Mutations in a nanobody against a farnesyl diphosphate synthase

The target was (2Z,6E)-farnesyl diphosphate synthase from Euryarchaeota, possibly a single domain of it: MIYRFYEKILLRDLRTLPEHVCFMITEQDMLDAPGNLALAAQWCRDLGIKSATFHISTADPARLERCLPRIREVASIARLTLHYRDEKEVSGEGMDVTVAIGKSGREEIAGCVRRMAEDGVDPESVDEDLLESYLTFKYEPDLVIKTGGDHLTDFLIWQSVYSELFFLDVNWALLRKVDFLRALRDFQSRARRFGK

The starting nanobody, numbered sequentially along its chain: QVQLQESGGGLVQAGSSLRLACAATGSTRIASLMGWYRQAPGKQRGMVAIIYIVGVPVYADSVKGRFTISRDNAKNTVYLQMNSLKPEDTATYYCHASFRRRVRGEKVTDKYWGQGTQVTVSS

Computed backbone of the complex, before any changes:
């Protein structure tokens, strides 16, 4: 009852939502609370957010193989695109949810530059718009929520240059819907000040 | 307001090295792209090297192997290490930085230029 009343107050005040939310979490966050990814995806779906991305930073994606069944549960409530190592799988229907395990933004951009060279692109004509046309991950977050400290991971960093990054310094296992709704309220306040 | 401050130019003999630096001030955002362009008298300004926010560089063919671009994102600063300088490298070198943002859903690229620093390579 109390959390439902508080949730109603927060929801009433939300009028401007991000179209795409990116959660940047660590390997340890995923291991500590493997079910929380599906919960956060459900929160995004229930709010009508257009799409969400979950990036899991890890030095070795194989360490997260035991979490794949829990990640795949997202397909019961959304259209899941899962990037794991060199494989891509798509399952389910509904809201677009992308999970990317261990992908590097530097590696993606270096790949774009290599493909431009292979296509014979003149180096002097290279700019930001041309780079974007070569991207594998075209997701452009309006809001980035990062757990696990102050370091910005380089996943989607190029795509995130358009966004004012919102850093949420919380334990992933303890993240509650109310914390997510508060982050959305902060996003809304910033969007009103800068939403020309 | 973003401002670009170049340093490190000068007069050197052929075969020498120089290191250019450029800091972007007046923004809390990190530049999406930084780089160096040069213009010799009577010629159009041309790209020398650019580097994306993630540290991936692109070089003009004329400087590849001799010049190295790098950046420090915490300082919003770009560097150009110029080795094995040739008289053909004589030019005014301009720092460039791009910042991307979204305005009412539309992508906007704000481009900034430094005042330029002279590099002269004598034979």
């Amino acid at each position: 009852m109390i959390y439902r009343f508080y949730e109603k107050i927060l929801l009433r005040d939300l009028r401007t939502l991000p179209e795409h939310v990116c959660f940047m979490i660590t390997e340890q966050d995923m291991l500590d609370a493997p079910g929380n990814l599906a919960l956060a995806a459900q929160w995004c779906r229930d709010l009508g957010i257009k799409s969400a991305t979950f990036h899991i930073s890890t030095a070795d994606p194989a360490r997260l193989e035991r979490c794949l069944p829990r990640i795949r549960e997202v397909a019961s409530i959304a259209r899941l695109t899962l990037h794991y190592r060199d494989e891509k799988e798509v399952s389910g229907e509904g809201m677009d949810v992308t999970v990317a395990i261990g992908k590097s933004g530097r590696e993606e951009i270096a790949g774009c530059v290599r493909r431009m060279a292979e296509d014979g692109v003149d180096p002097e004509s290279v700019d930001e718009d041309l780079l974007e046309s070569y991207l594998t991950f075209k997701y452009e977050p309006d809001l980035v929520i990062k757990t696990g400290g102050d370091h910005l991971t380089d996943f989607l960093i190029w795509q995130s240059v358009y966004s004012e990054l919102f850093f949420l310094d919380v334990n992933w296992a303890l993240l509650r819907k109310v914390d997510f709704l508060r982050a959305l309220r902060d996003f809304q306040s910033r969007a009103r000040r800068f939403g020309k | 307001q973003v401002q670009l401050q170049e340093s490190g130019g000068g007069l050197v003999q052929a075969g020498s090295s120089l290191r250019l630096a450029c800091a972007a001030t007046g923004s809390t955002r990190i530049a999406s792209l930084m780089g160096w362009y040069r213009q010799a008298p009577g010629k159009q300004r041309g790209m020398v090297a650019i580097i994306y926010i993630v540290g991936v560089p692109v070089y003009a063919d004329s400087v590849k192997g001799r010049f190295t671009i790098s950046r420090d994102n915490a300082k919003n600063t770009v560097y150009l290490q110029m080795n094995s300088l040739k008289p053909e490298d004589t030019a005014t070198y301009y720092c460039h930085a791009s910042f991307r943002r979204r305005v009412r859903g539309e992508k906007v690229t704000d481009k900034y230029w430094g005042q330029g620093t002279q590099v002269t390579v004598s034979s």

All structures and effects on binding described here were computed by prediction, and none was measured in the laboratory.

Round 1 made the mutation L33I in CDR1 of the binder. Predicted binding was essentially unchanged. Leucine had rested against the target's E128, and isoleucine, which branches closer to the backbone, kept that contact and also reached W158. Elsewhere, binder Y52 gained target V113, while binder I50 and V58 lost V126 and binder R100 lost W158. The gains and losses may have cancelled, and the starting sequence remained the working design.

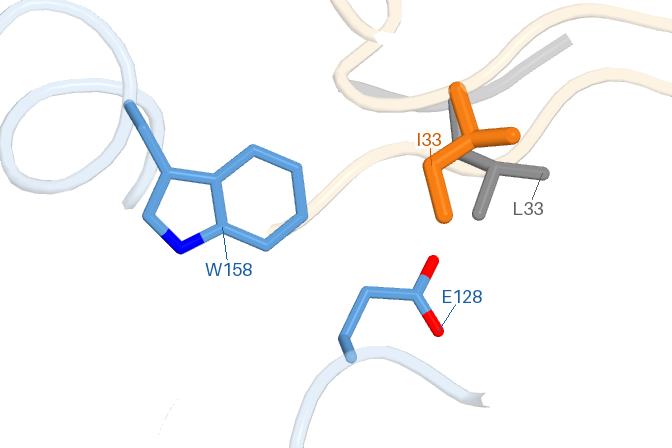
L33I beside target E128 and W158, with the old side chain in gray, the new one in orange and the target's residues in blue. Here and below, any dashes link polar atoms that lie close in one sampled model; the text follows the consensus of the predictions, so the two can differ.

Round 2 tested Y52R in CDR2, which came out behind in the prediction. The tyrosine had lain against the target's I109, L131 and W158 and formed a hydrogen bond to the backbone of D127. The arginine variant could not be placed reliably on the target. A flexible, charged side chain was probably a poor substitute for a ring among these nonpolar residues, so Y52 stayed.

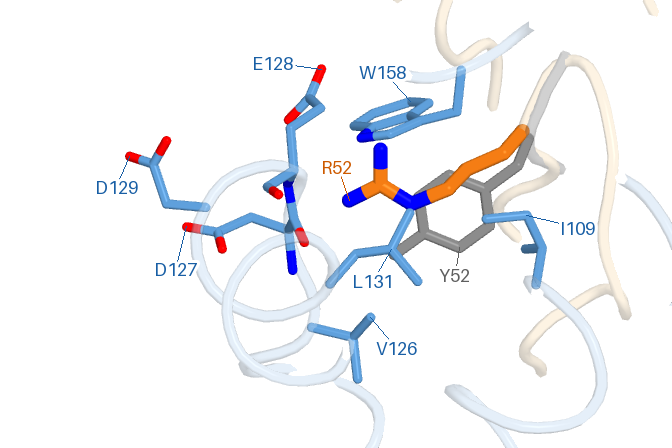
Y52R laid onto the earlier design's pose, near target I109, D127, L131 and W158.

In round 3, V56A in CDR2 was predicted to diminish binding. Valine had covered R106, I109 and A110 on a target helix. With alanine the binding arrangement became uncertain, leaving no trustworthy contacts to compare. A lone methyl group may have been too small to cover that surface, and the valine was kept.

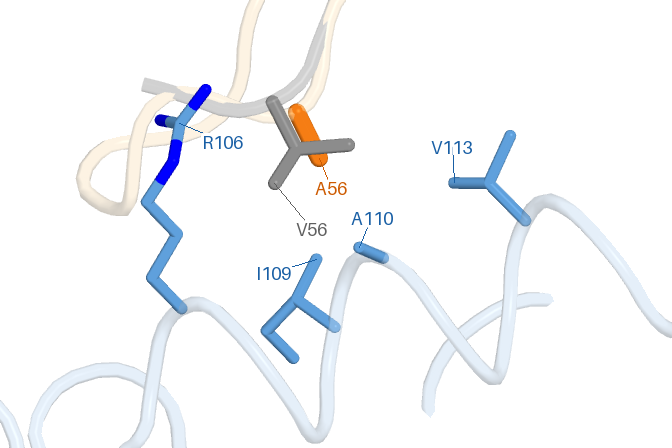
V56A superimposed on the earlier design's pose, with target R106, I109, A110 and V113.

Round 4 introduced R100E in CDR3, and the modelled interface deteriorated. The arginine had formed salt bridges with the target's D129 and E132, hydrogen-bonded to Y162 and lain along E128, W158, V161 and Y162. No dependable complex emerged for the mutant. Glutamate could not make those salt bridges and would likely be repelled by the acidic patch. The mutation was dropped.

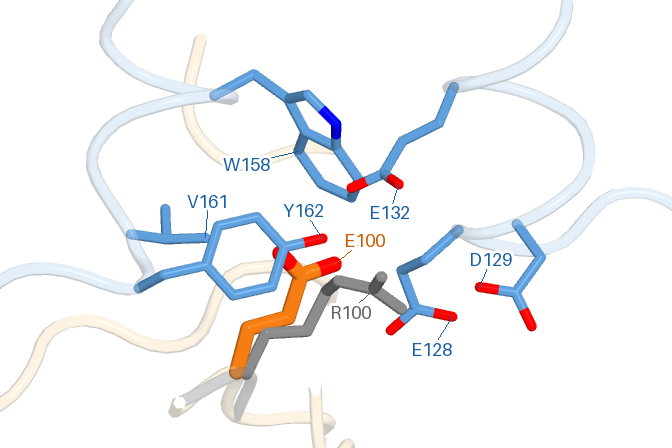
R100E overlaid on the earlier design's pose, among target E128, D129, E132, W158 and Y162.

Round 5 tried S32Y in CDR1. It was predicted to be harmful and was not adopted. The small serine had sat against the target's W158, whereas the tyrosine variant had no well-defined position on the target. Aromatic rings often stack favorably, but there may have been too little room here for another one.

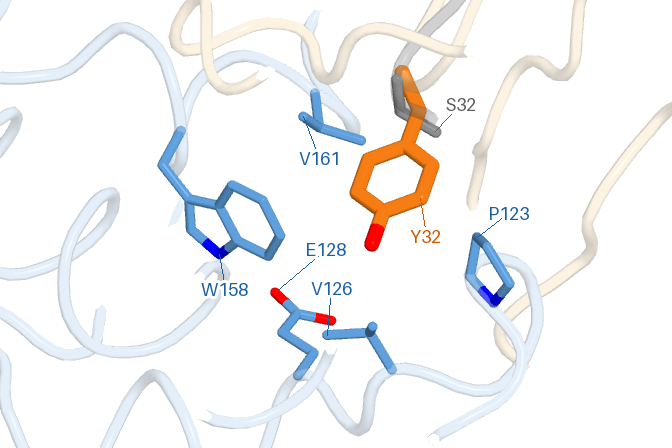
S32Y with target V126, E128, W158 and V161.

Round 6 combined Y52M and V56Q in CDR2, and predicted binding was reduced. Methionine removed the ring beside the target's I109, L131 and W158, while glutamine put a polar amide where valine had met R106, I109 and A110. The modelled placement was unreliable, and either mutation or both could have been responsible. Neither was carried forward.

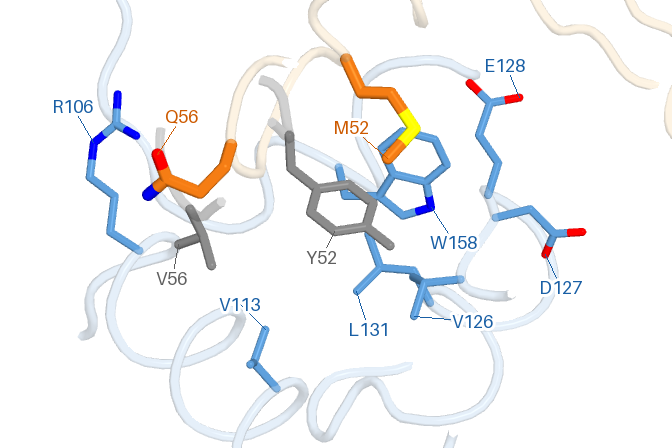
Y52M and V56Q with target R106, V113, V126, L131 and W158.

R100V, in round 7, came out behind the working design in the prediction, again without a convincing binding arrangement. Valine was uncharged and too short to reproduce arginine's reach to the target's D129, E132 and Y162. Since it brought no negative charge, the result suggested that losing arginine's own interactions was costly even without repulsion. R100 was retained.

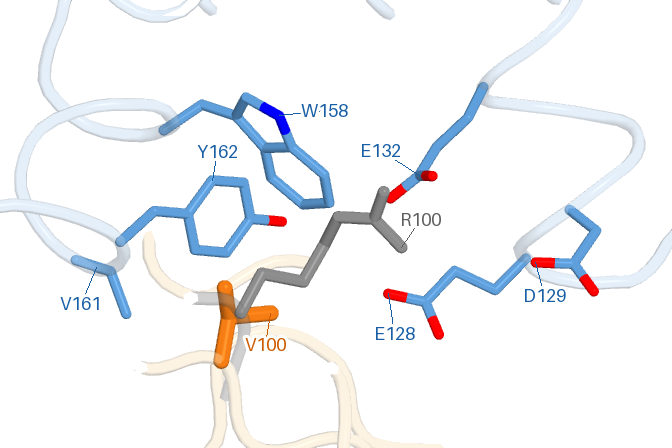
R100V near target E128, D129, E132, W158 and Y162.

Round 8 made Y52F, and the modelled interface improved greatly. Phenylalanine kept the contacts with the target's L131 and W158 and settled against V126 and D127 in a loop. The hydrogen bond to the D127 backbone and the contact with I109 disappeared, and binder R100 lost touch with W158. The site seemed to favor a plain aromatic ring, perhaps because burying tyrosine's hydroxyl cost more than its hydrogen bond repaid. Y52F entered the working design.

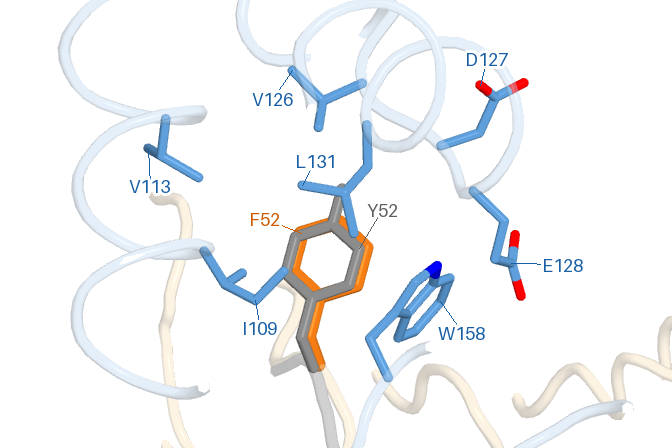
Y52F among target I109, V126, D127, L131 and W158.

For round 9 the mutation was V58I in CDR2, which was predicted to be harmless but no real gain. Isoleucine met the same nonpolar target residues as valine, V113, P123 and V126, while binder F52 lost its contact with D127. The extra carbon apparently fitted without finding anything new to cover, and V58 stayed.

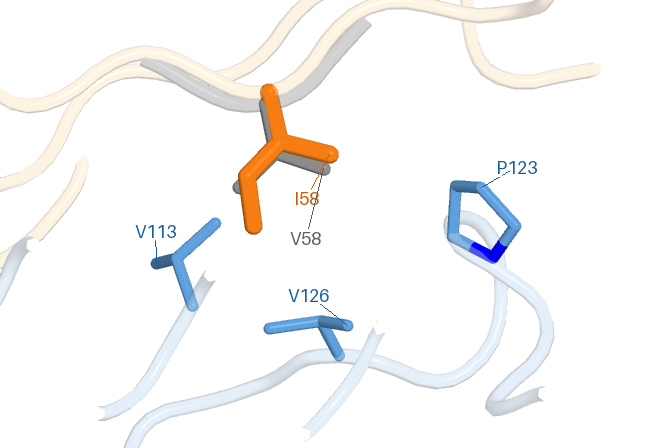
V58I against target V113, P123 and V126.

Round 10 paired I50F in CDR2 with R100Y in CDR3. Predicted binding was sharply reduced. Isoleucine had rested on the target's V126, but phenylalanine only grazed P123. Tyrosine kept arginine's contact with E128 while giving up Y162 and the salt bridges to D129 and E132. Binder K107 picked up a salt bridge to D129 but left Y162, and binder R29 lost a hydrogen bond to the V161 backbone. The outcome agreed with the earlier replacements of R100, though the harm could not be divided between the mutations. Both were discarded.

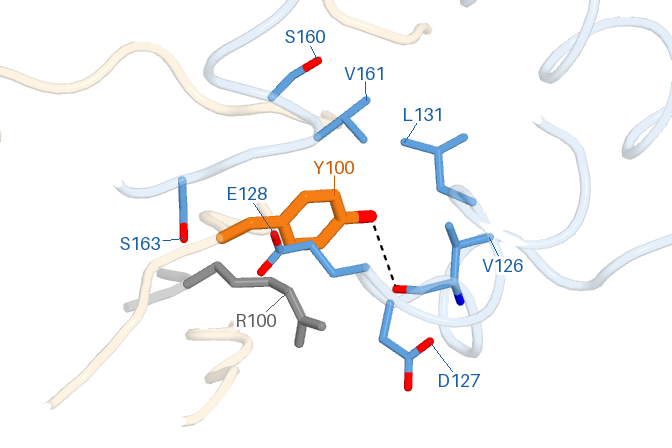
R100Y with target V126, D127, E128, L131 and V161.

In round 11, V56W came out far behind in the prediction. Valine had fitted against I109, A110 and V113 on the target helix. Tryptophan kept only V113 of these and reached toward M116 and V126 instead. Binder M47 lost target P123, binder I50 lost V126, and the hydrogen bond from binder R29 to V161 vanished. The large ring probably pushed neighboring parts of the interface out of place. Together with V56A, this suggested a close size requirement, and valine remained.

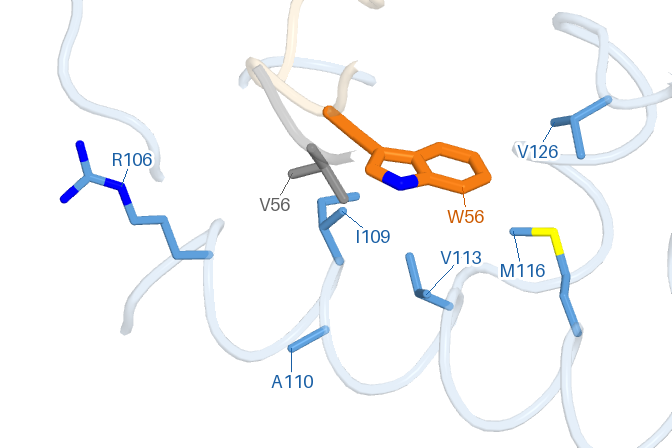
V56W with target I109, A110, V113, M116 and V126.

Round 12 tested Y59F in CDR2, leaving predicted binding about the same. Both rings merely brushed the target's P123. Unlike the hydroxyl at binder position 52, this one lay at the margin of the interface, where its removal apparently mattered little. The working design kept Y59.

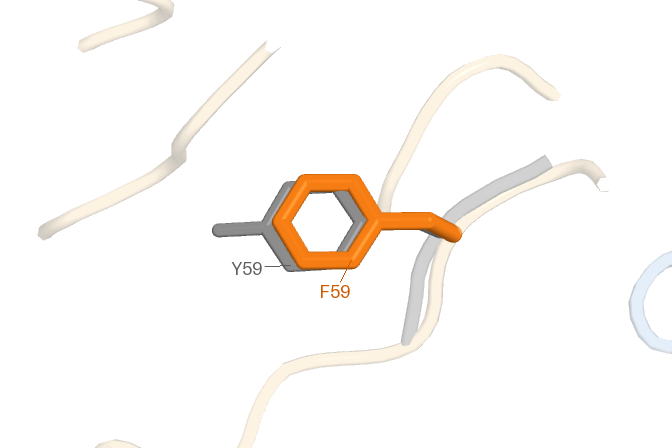
Y59F, with no target residue close enough to be drawn.

With V58N in round 13, the modelled interface deteriorated. Asparagine formed a hydrogen bond to the backbone of the target's P123 and still touched V126, but lost valine's nonpolar contacts with V113 and P123. Given that isoleucine had been tolerated, hydrophobic coverage seemed more valuable here than a new hydrogen bond. The mutation was set aside.

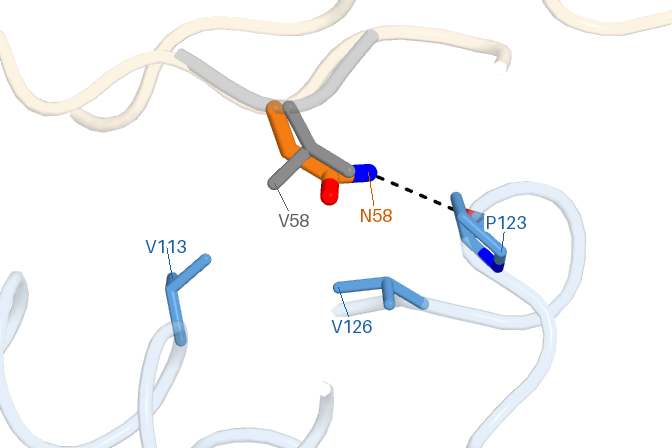
V58N beside target V113, P123 and V126.

Round 14 brought L33I in CDR1 together with G55N in CDR2, and the pair was predicted to boost binding. Isoleucine added the target's D127 to leucine's contact with E128. Asparagine preserved the hydrogen bond that glycine's backbone had made to target R106. Binder F52 gave up D127 and gained I109 and V113, a more hydrophobic setting that may have suited its ring. L33I alone had made little difference, but that was before Y52F, so neither mutation could be credited separately. Both joined the working design.

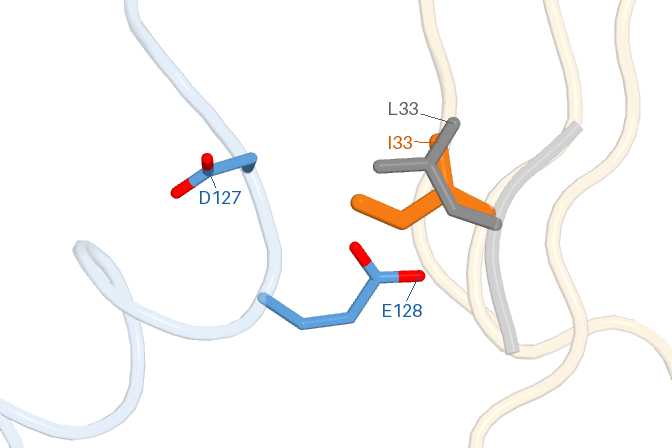
L33I next to target D127 and E128.

Round 15 made S32D in CDR1, which was predicted to be helpful. Serine had touched the target's E128 and W158 and hydrogen-bonded to E128, whereas aspartate touched only W158. Binder I33 and R100 both gained contact with W158, and R100 also formed a hydrogen bond to its backbone. Meanwhile binder M47 lost a backbone hydrogen bond to target E124, binder I53 lost V161 and binder V54 lost I157. The compact aspartate may have let its neighbors close around W158 where tyrosine had been too bulky, but the contacts did not clearly explain the gain. S32D was kept.

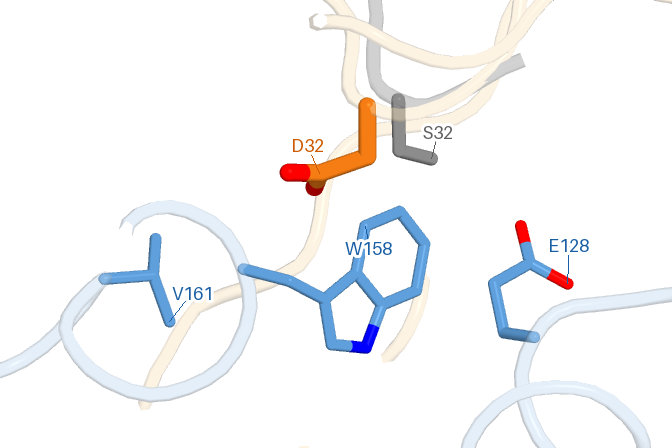
S32D with target E128, W158 and V161.

The best design carried S32D, L33I, Y52F and G55N. It came out far ahead of the start in the prediction, with a confidently modelled interface: QVQLQESGGGLVQAGSSLRLACAATGSTRIADIMGWYRQAPGKQRGMVAIIFIVNVPVYADSVKGRFTISRDNAKNTVYLQMNSLKPEDTATYYCHASFRRRVRGEKVTDKYWGQGTQVTVSS

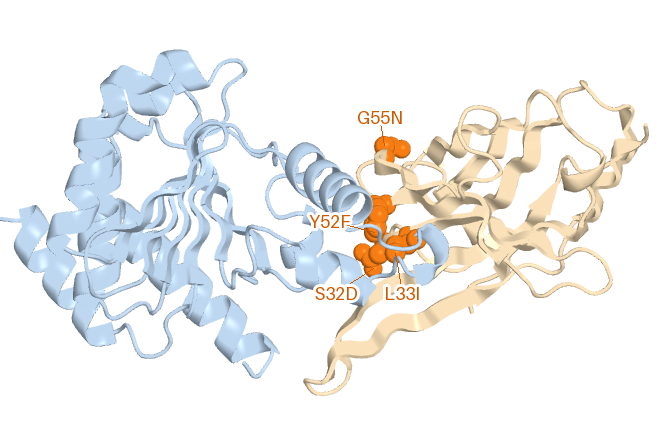
The whole final complex, with the target in pale blue, the binder in pale orange and the side chains that differ from the start as orange spheres.

On this target, the predictions favored a closely fitted hydrophobic CDR2. Binder position 52 did best with phenylalanine, set among target I109, V113, V126, L131 and W158. Position 56 favored valine against the helix bearing A110, and position 58 accepted valine or isoleucine over V113, P123 and V126. Binder M47 and I50 extended this surface, while the backbone at 54 and 55 hydrogen-bonded to target R106.

Toward the target's acidic residues, the predictions favored a positively charged CDR3, with binder R100 pairing with E132 and lying against W158. Binder R102 and K107 paired with target E140, although neither was varied. In CDR1, a small polar side chain suited position 32, aspartate best of those tried, and leucine or isoleucine suited 33. The changes to avoid, according to the predictions, were replacing R100, adding a bulky ring at 32 or 56, shrinking 56, and placing arginine at 52 or asparagine at 58.